Fitting a minibinder to the helical face of a DUF2383 protein

A surface without charged side chains offers a binder no salt bridges, so any grip must come from matching shapes, burying nonpolar atoms and placing hydrogen bonds. That was the problem posed by this site on a DUF2383 domain-containing protein from Planctomycetia, where aromatic rings lay among small and neutral polar residues on helices.

Target sequence: MATPHLDTLNGLLRGELAATETYQQALRKVDSEHGALQLAQIRDEHSEAVSLLRKQIREFGGDPETSSGSWGTFAKAIESTAQLFGNGPALTALKQGEETGLSTYESAVQSHELPALTQSLINGVLLPQTRAHIATLERLQSLQHAS

Starting minibinder: MEEIIEKLAEFLKDQRNDFLYELLQRIREKRESGSFSDEEVKRALETLIAFAIFMAEQKGDPESLKEIREIEEELQS

Co-folded model of the target and the binder:
């Protein structure tokens, strides 16, 4: 199906799939460290975002994608950053990923080509959650330096 | 390897990507000090290139994407 709205929704879905994978991998590395609860909450919210996007794609008659596509490479790069450089640079990379997602959601809404249902999901849930994730990551960065 | 690092430095300055530029400087420092083996330097550069490819794709910047993929090919050869 060549519906522009479905292409946009699947692009957003790929990003949320990658975010879910990225935070899941990060939790394996920091389960005994500062911030594990906050990272688990962010992972769960990205997983919820996956479910919400899949539901909308199906409601518009599309087939939700099941893989993160090129975002999966980003998730692996985050893991490698933690192994090679430590948790500080990995948190910065996670924040950059969230900022990229924020920009993507903002652009999608500004395009005004999305159905009202999709705009409500992005403005009411996904944008606020993404902003909160960035704020949480900034707090974790500050606590890591203060400790 | 030094030629690849120099190409990445120029690319990242043109992109104004402070995070990746700083990561590159850390790679240089760890290579010069011996803290990273040759394999770890290669993994670190591959990691940096993966971020740069991702960012070029998100921006929709085909010239940047072409340039960073050429650097990737040089690292892999």
């Amino acid at each position: 199906m060549a519906t522009p709205h479905l292409d946009t929704l699947n692009g957003l879905l790929r990003g949320e799939l990658a975010a879910t994978e990225t935070y899941q991998q990060a939790l394996r590395k920091v389960d005994s460290e500062h911030g594990a609860l906050q990272l688990a909450q962010i992972r769960d919210e990205h997983s919820e975002a996956v479910s919400l996007l899949r539901k909308q794609i199906r409601e518009f008659g599309g087939d939700p994608e099941t893989s993160s596509g090129s975002w999966g490479t980003f998730a692996k790069a985050i893991e490698s950053t933690a192994q090679l450089f430590g948790n500080g640079p990995a948190l910065t990379a996670l924040k950059q990923g969230e900022e990229t997602g924020l920009s993507t959601y903002e652009s999608a809404v500004q395009s005004h080509e999305l159905p009202a249902l999709t705009q409500s999901l992005i403005n009411g849930v996904l944008l606020p959650q993404t902003r909160a994730h960035i704020a949480t990551l900034e707090r974790l960065q500050s606590l890591q330096h203060a400790s | 390897m030094e030629e690849i690092i120099e190409k990445l430095a120029e690319f990242l300055k043109d992109q104004r990507n402070d995070f990746l530029y700083e990561l590159l400087q850390r790679i240089r420092e760890k290579r010069e000090s011996g803290s990273f083996s040759d394999e770890e330097v290669k993994r670190a550069l591959e990691t940096l290139i993966a971020f740069a490819i991702f960012m070029a794709e998100q921006k929709g910047d085909p010239e940047s994407l072409k340039e960073i993929r050429e650097i990737e090919e040089e690292l892999q050869s």

All structures here were computed, and every verdict on binding was a prediction drawn from a modeled interface, not a measurement.

At the start, binder Leu23, Arg26, Ile27 and Lys30 in helix 2, Phe36 in the following loop and Ala44 in helix 3 gathered around target Phe85. Binder Phe19 covered target Pro89, Thr92, Ala93 and Gln96, while helix 3 ran from target Leu84 toward Phe74, Trp71 and Thr100. Each design below mutated the best binder so far, called the baseline, and was compared with it.

1. R26W with E57L was predicted to be severely damaging. Binder Arg26 had rested on target Phe85, and Glu57 in helix 3 had grazed target Ser70. The mutant could not be placed reliably, so no new contacts were available to explain the loss.

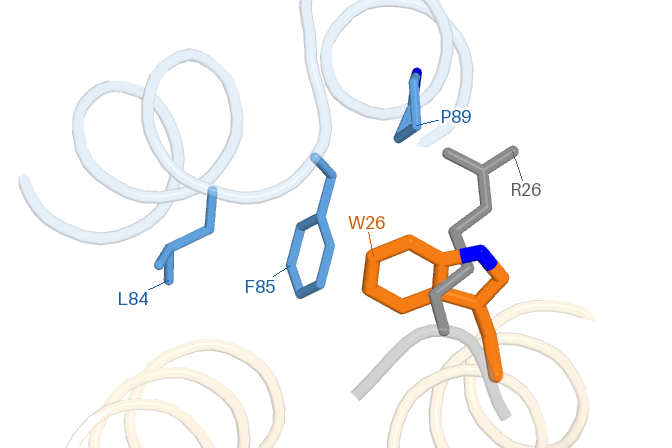
R26W is shown near target Leu84, Phe85 and Pro89, with the old side chain gray, the new one orange and target residues blue. Dashes in these pictures mark polar contacts in a single prediction; the text follows the consensus of the predictions, so the two can differ.

2. With L23T and K30F, predicted affinity decreased sharply. Both original helix 2 residues had touched target Phe85, and the new binding geometry was uncertain. Small, polar threonine may have covered the ring poorly, or the added phenylalanine may have crowded it.

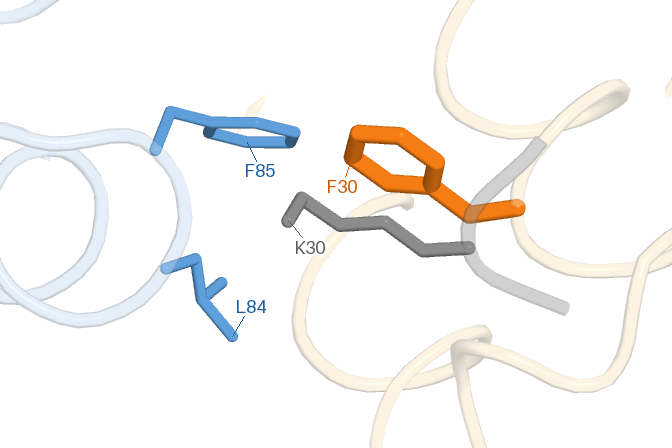
K30F is shown beside target Leu84 and Phe85.

3. Pairing E40W with F54L in helix 3 lowered predicted affinity. Binder Trp40 lay against target Leu84 and Phe85, where glutamate had only brushed Leu84, but binder Arg26, Lys30 and Phe36 each lost a contact with that patch. Binder Phe54 had spanned target Trp71, Phe74 and Thr100, whereas the smaller leucine reached only Phe74.

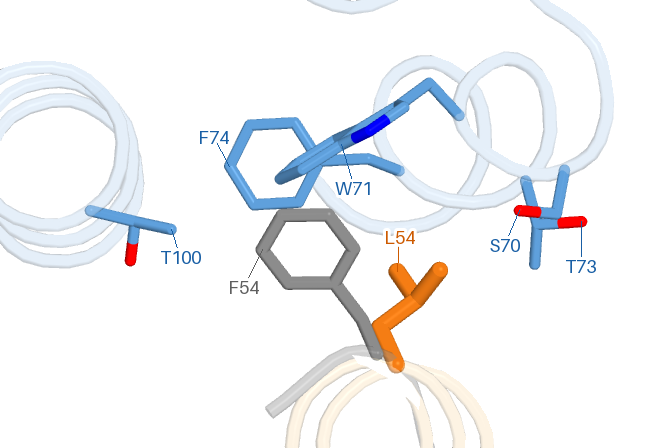
F54L appears with target Trp71, Phe74 and Thr100.

4. Q58M and K59R, late in helix 3, were predicted to be advantageous. Binder Met58 kept glutamine's contact with target Thr100 and added target Trp71, plausibly because a flexible thioether fits well against an aromatic ring. Binder residue 59 had no lasting contact in either form, though an indirect contribution remained possible. Both mutations entered the baseline.

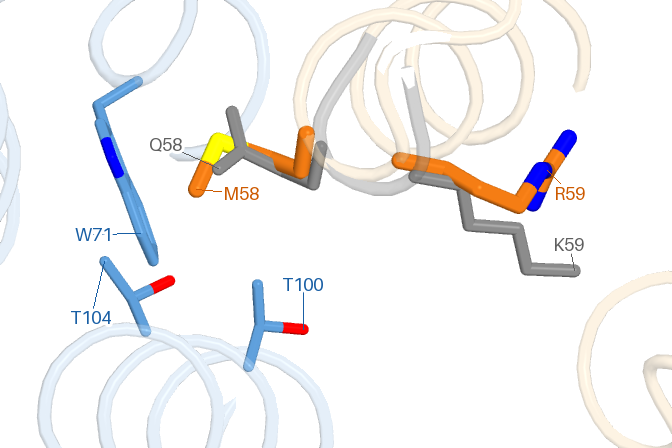
Q58M and K59R are drawn with target Trp71, Thr100 and Thr104.

5. Predicted affinity decreased with R43V and E57N. Binder Arg43 in helix 3 had hydrogen-bonded to target Gln83 and leaned on Leu84; valine, short and nonpolar, only skimmed target Ser80 and Leu84. The binder shifted, bringing its Asn57 onto target Ala18. Other contacts formed too, but several were lost, including that of binder Met58 with target Trp71.

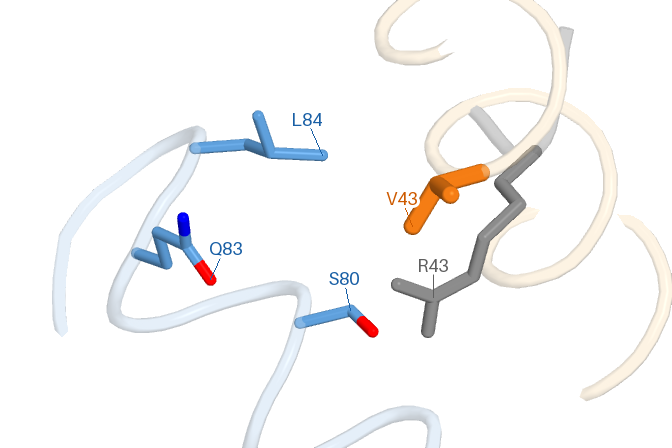
R43V is shown near target Ser80, Gln83 and Leu84.

6. The design carrying R43Y and F54Y was predicted to be damaging. Binder Tyr43 preserved arginine's contacts and added a hydrogen bond to target Ser80. However, binder Tyr54 held target Trp71 and Phe74 without Thr100, and binder Ala44 left target Phe85. An extra hydrogen bond thus did not ensure a gain, and neither mutation could be blamed alone.

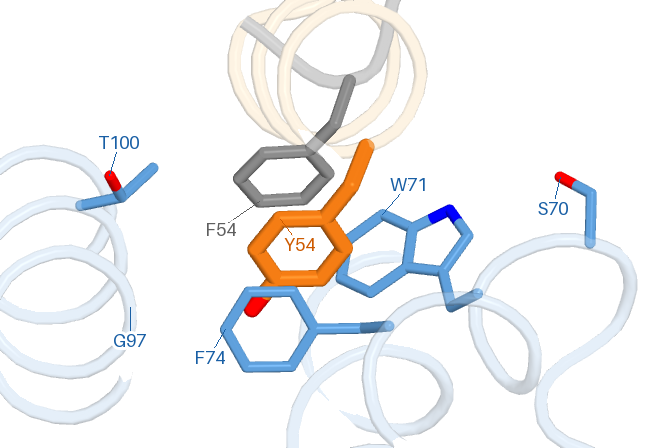
F54Y appears beside target Trp71, Phe74 and Thr100.

7. R26K with F54L decreased predicted affinity. Binder Lys26 still lay against target Phe85, while Leu54 again gave up target Trp71 and Thr100, keeping only Phe74. Seeing the same loss as in design 3 suggested that this position needed the breadth of an aromatic ring.

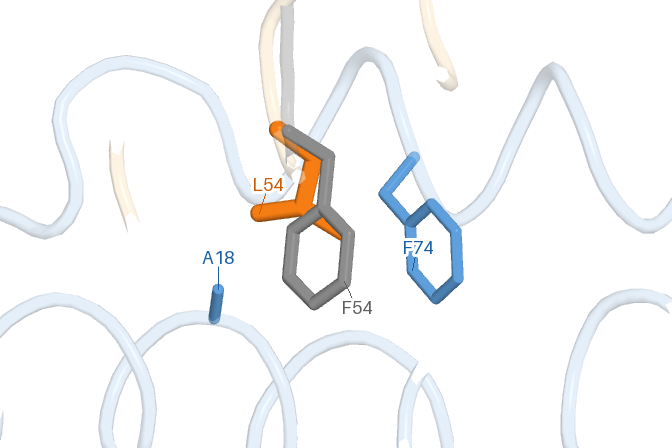
F54L is shown near target Ala18 and Phe74, with the old binder laid onto the new pose.

8. A steep decrease in predicted affinity followed A44M and M58L. Binder Ala44 had touched target Phe85, and Met58 had bridged target Trp71 and Thr100. No dependable complex emerged, so crowding at the first position and lost reach at the second were only conjectures.

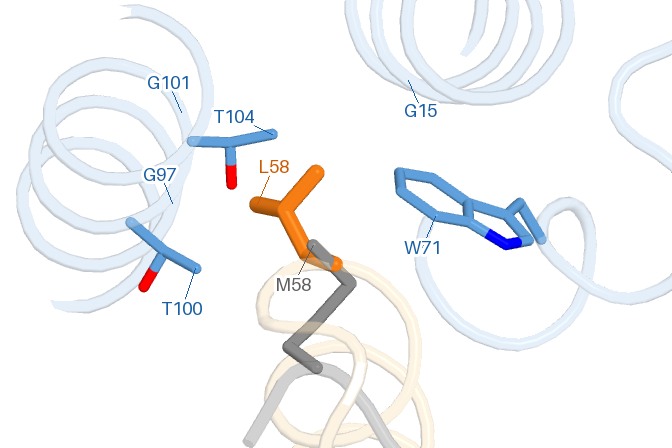
M58L is drawn among target Trp71, Thr100, Gly101 and Thr104.

9. N17L and E57D together were predicted to be highly damaging. Binder Asn17, in the loop before helix 2, had lightly touched target Gln96, as Glu57 had target Ser70, and neither replacement kept a stable contact. Such faint contacts did not readily explain so large a loss.

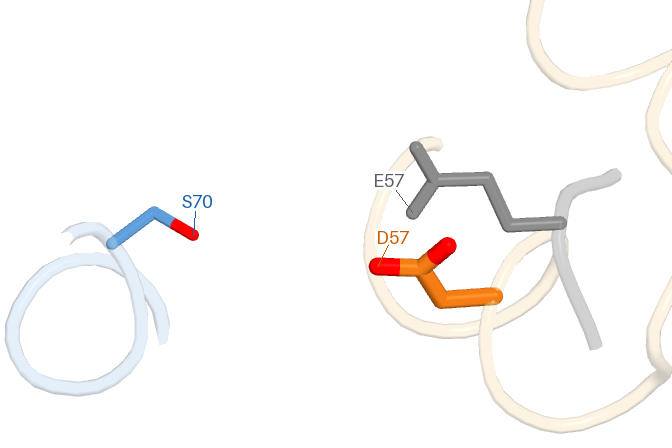
E57D is shown with target Ser70.

10. Combining F19M, R43Q, F51A and E57T greatly decreased predicted affinity. The binder no longer had a trustworthy placement. Its Phe19 had covered target Thr92, Ala93 and Gln96, and its Phe51, in helix 3, target Phe74, Ala77, Ile78 and Ala93. Removing both rings probably sacrificed much buried surface, although the other mutations may also have mattered.

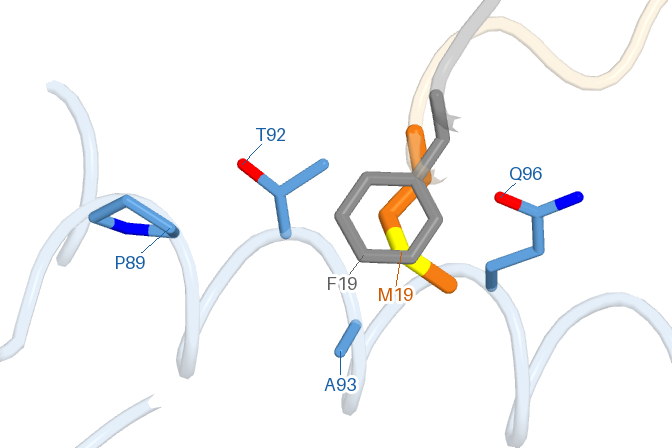
F19M appears with target Pro89, Thr92, Ala93 and Gln96.

11. R43I with A50H was predicted to be damaging. In helix 3, binder His50 pressed on target Thr73, which alanine had hardly reached, but Ile43 lost the hydrogen bond to target Gln83 and only grazed Leu84. Like valine, this branched side chain seemed to lack the necessary reach.

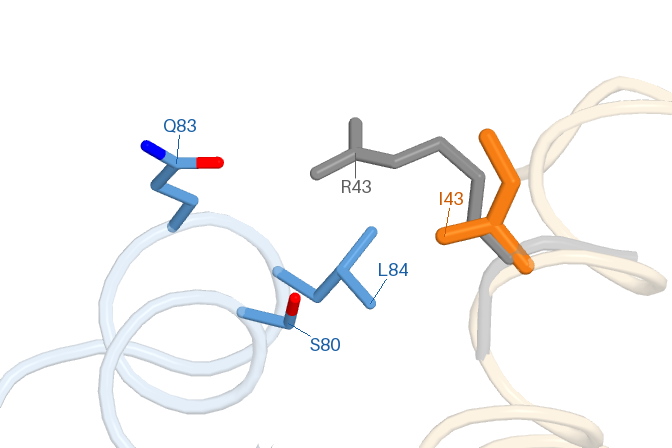
R43I is drawn beside target Ser80, Gln83 and Leu84.

12. With I27V and F51I, predicted affinity increased. Binder Val27 stayed on target Phe85, while Ile51 retained only target Phe74 among the ring's former partners. Binder Thr47 gained target Thr81, and binder Phe36 lost target Phe85. Smaller side chains may have let the helices settle better, but the contacts alone did not explain the gain. This design became the baseline.

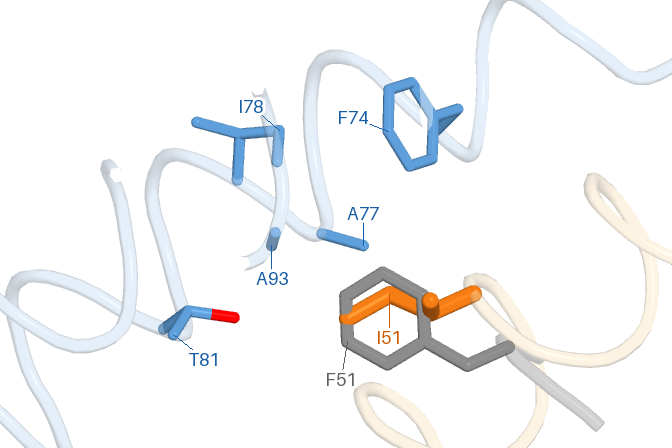
F51I is shown among target Phe74, Ala77, Ile78, Thr81 and Ala93.

13. D14A, E40K, I51L and M55Q were predicted to be tolerated, with essentially no net change. Binder Lys40 settled on target Leu84, and Leu51 reached target Ala77 and Ala93 as well as Phe74. In helix 3, binder Gln55 replaced methionine's packing on target Gln96 with a hydrogen bond, while binder Asn17 lost the bond it had by then formed there, so the changes may have canceled. Residue 14 in binder helix 1 stayed off the interface. The baseline was retained.

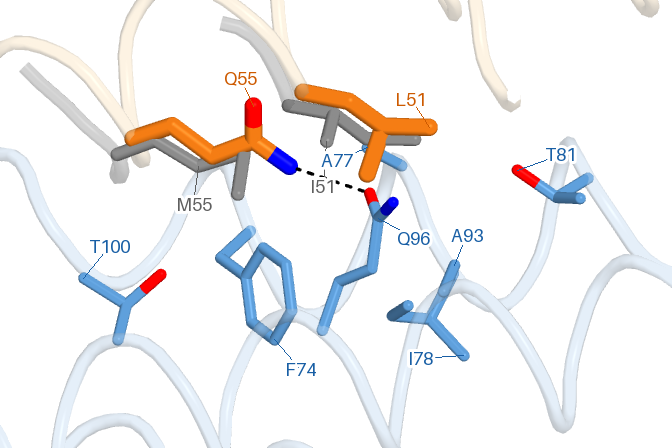
I51L and M55Q appear with target Phe74, Ala77, Ala93 and Gln96.

14. F54Y with E67I was predicted to be advantageous. Binder Tyr54 touched target Trp71 and Phe74, just as phenylalanine did in this baseline, and residue 67 in binder helix 4 had no persistent target contact before or after. The contacts therefore left the gain unexplained. The contrast with design 6 suggested that the partner mutation or the surrounding sequence mattered. Both mutations were carried forward.

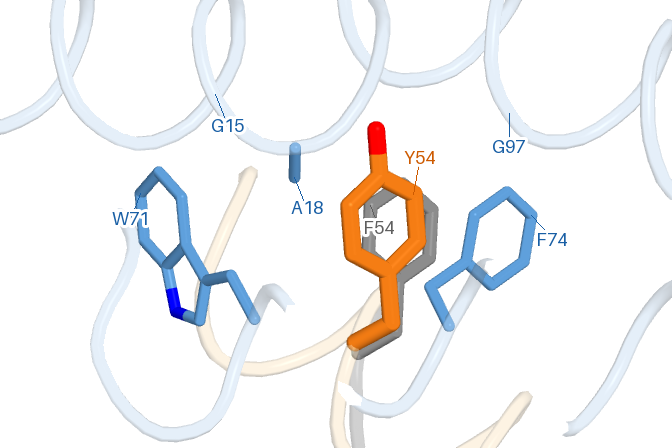
F54Y is drawn near target Ala18, Trp71 and Phe74.

15. The combination of F36W, E40R, E57Q and P62E increased predicted affinity. The binder's larger loop residue, Trp36, covered target Phe85 as well as Leu84, and its Arg40 gained target Leu84, perhaps through the side chain's nonpolar stem. Binder Gln57 stayed against target Trp71 without the hydrogen bonds that glutamate had by then made to target Ser70 and Trp71. Binder Met58 lost target Gly15, and residue 62 in binder helix 4 remained out of contact. Better coverage of the nonpolar patch may have outweighed the losses. All four mutations joined the baseline.

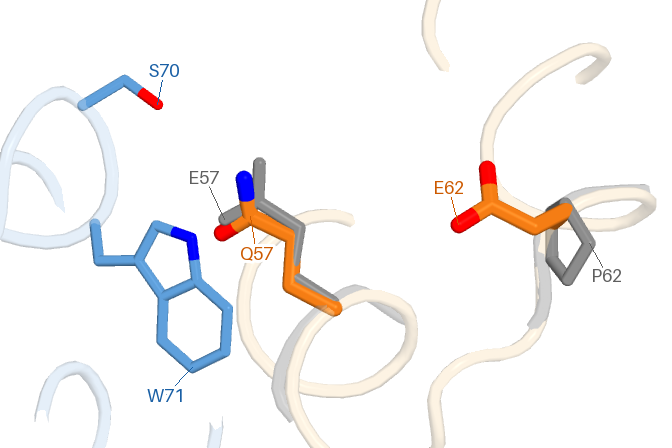
E57Q and P62E are shown with target Ser70 and Trp71.

16. L20I with R40F was predicted to be damaging. Binder Phe40 met target Leu84 as arginine had, while Ile20 in helix 2 lost leucine's slight touch on target Gln96. Binder Leu48 gained target Phe85, but binder Asn17 lost its hydrogen bond to target Gln96, a possible cause of the decline.

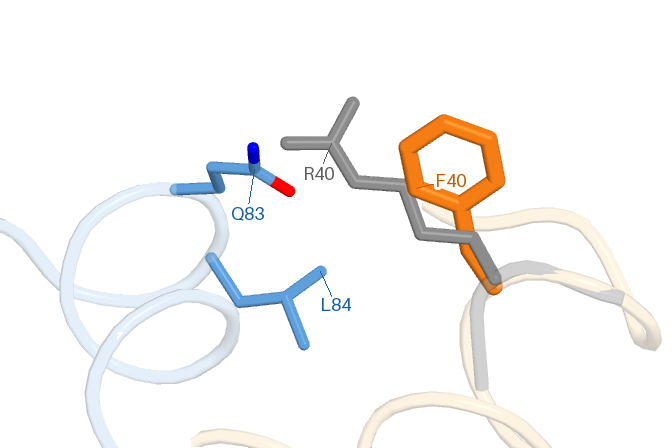
R40F appears beside target Gln83 and Leu84.

17. Predicted affinity decreased greatly with L20A and A50G. Binder residue 20 lost its marginal contact with target Gln96, and Gly50 brushed target Ala77 as alanine had. With so little change in contacts, the cause may have been internal, since trimming leucine can leave a cavity and glycine tends to destabilize helices.

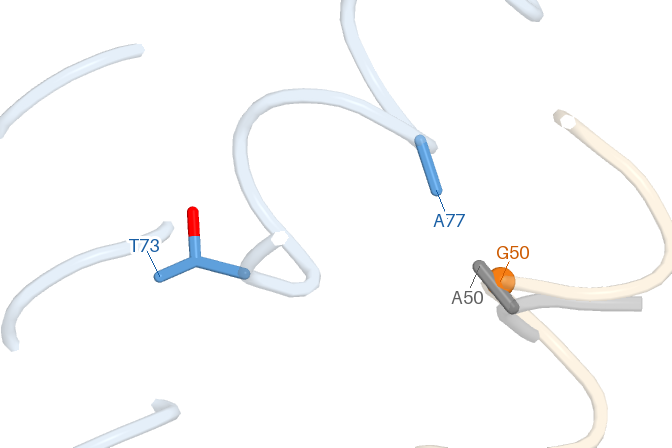
A50G is shown near target Thr73 and Ala77.

The best binder overall was design 15, with a confidently modeled interface and a predicted affinity far above that of the start. It carried I27V, F36W, E40R, F51I, F54Y, E57Q, Q58M, K59R, P62E and E67I.

Final sequence: MEEIIEKLAEFLKDQRNDFLYELLQRVREKRESGSWSDERVKRALETLIAIAIYMAQMRGDEESLKIIREIEEELQS

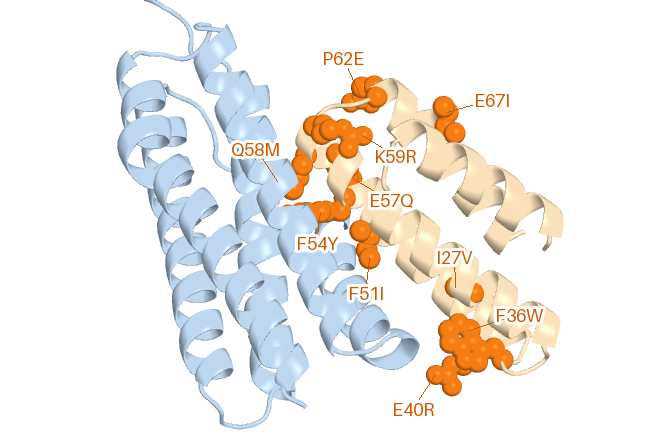
The final complex is shown with the target pale blue, the binder pale orange and the side chains that differ from the start as orange spheres.

The predictions favored a binder that covered both of the target's nonpolar patches, although no mutation was tested alone. At one end, binder Leu23, Val27 and Trp36 surrounded target Phe85, while Trp36 and the long side chains of Arg40 and Arg43 covered target Leu84. In the middle, the small binder Thr47 fitted against target Ala77, Ser80 and Thr81. At the other end, target Phe74 was best served by an aliphatic residue at binder position 51 and an aromatic one at 54. Binder Gln57 lay on target Trp71, and the flexible Met58 covered target Thr100 and Gly101, with a backbone hydrogen bond to target Thr104. Binder Phe19, Met55 and the hydrogen-bonding Asn17 converged on target Gln96.

The predictions disfavored designs with valine or isoleucine at binder position 43, leucine at 54, shorter side chains at 57, or a replacement for Leu20. They also went strongly against designs that added bulk at binder positions 26, 30 or 44 beside target Phe85, or that put glycine at position 50 in helix 3.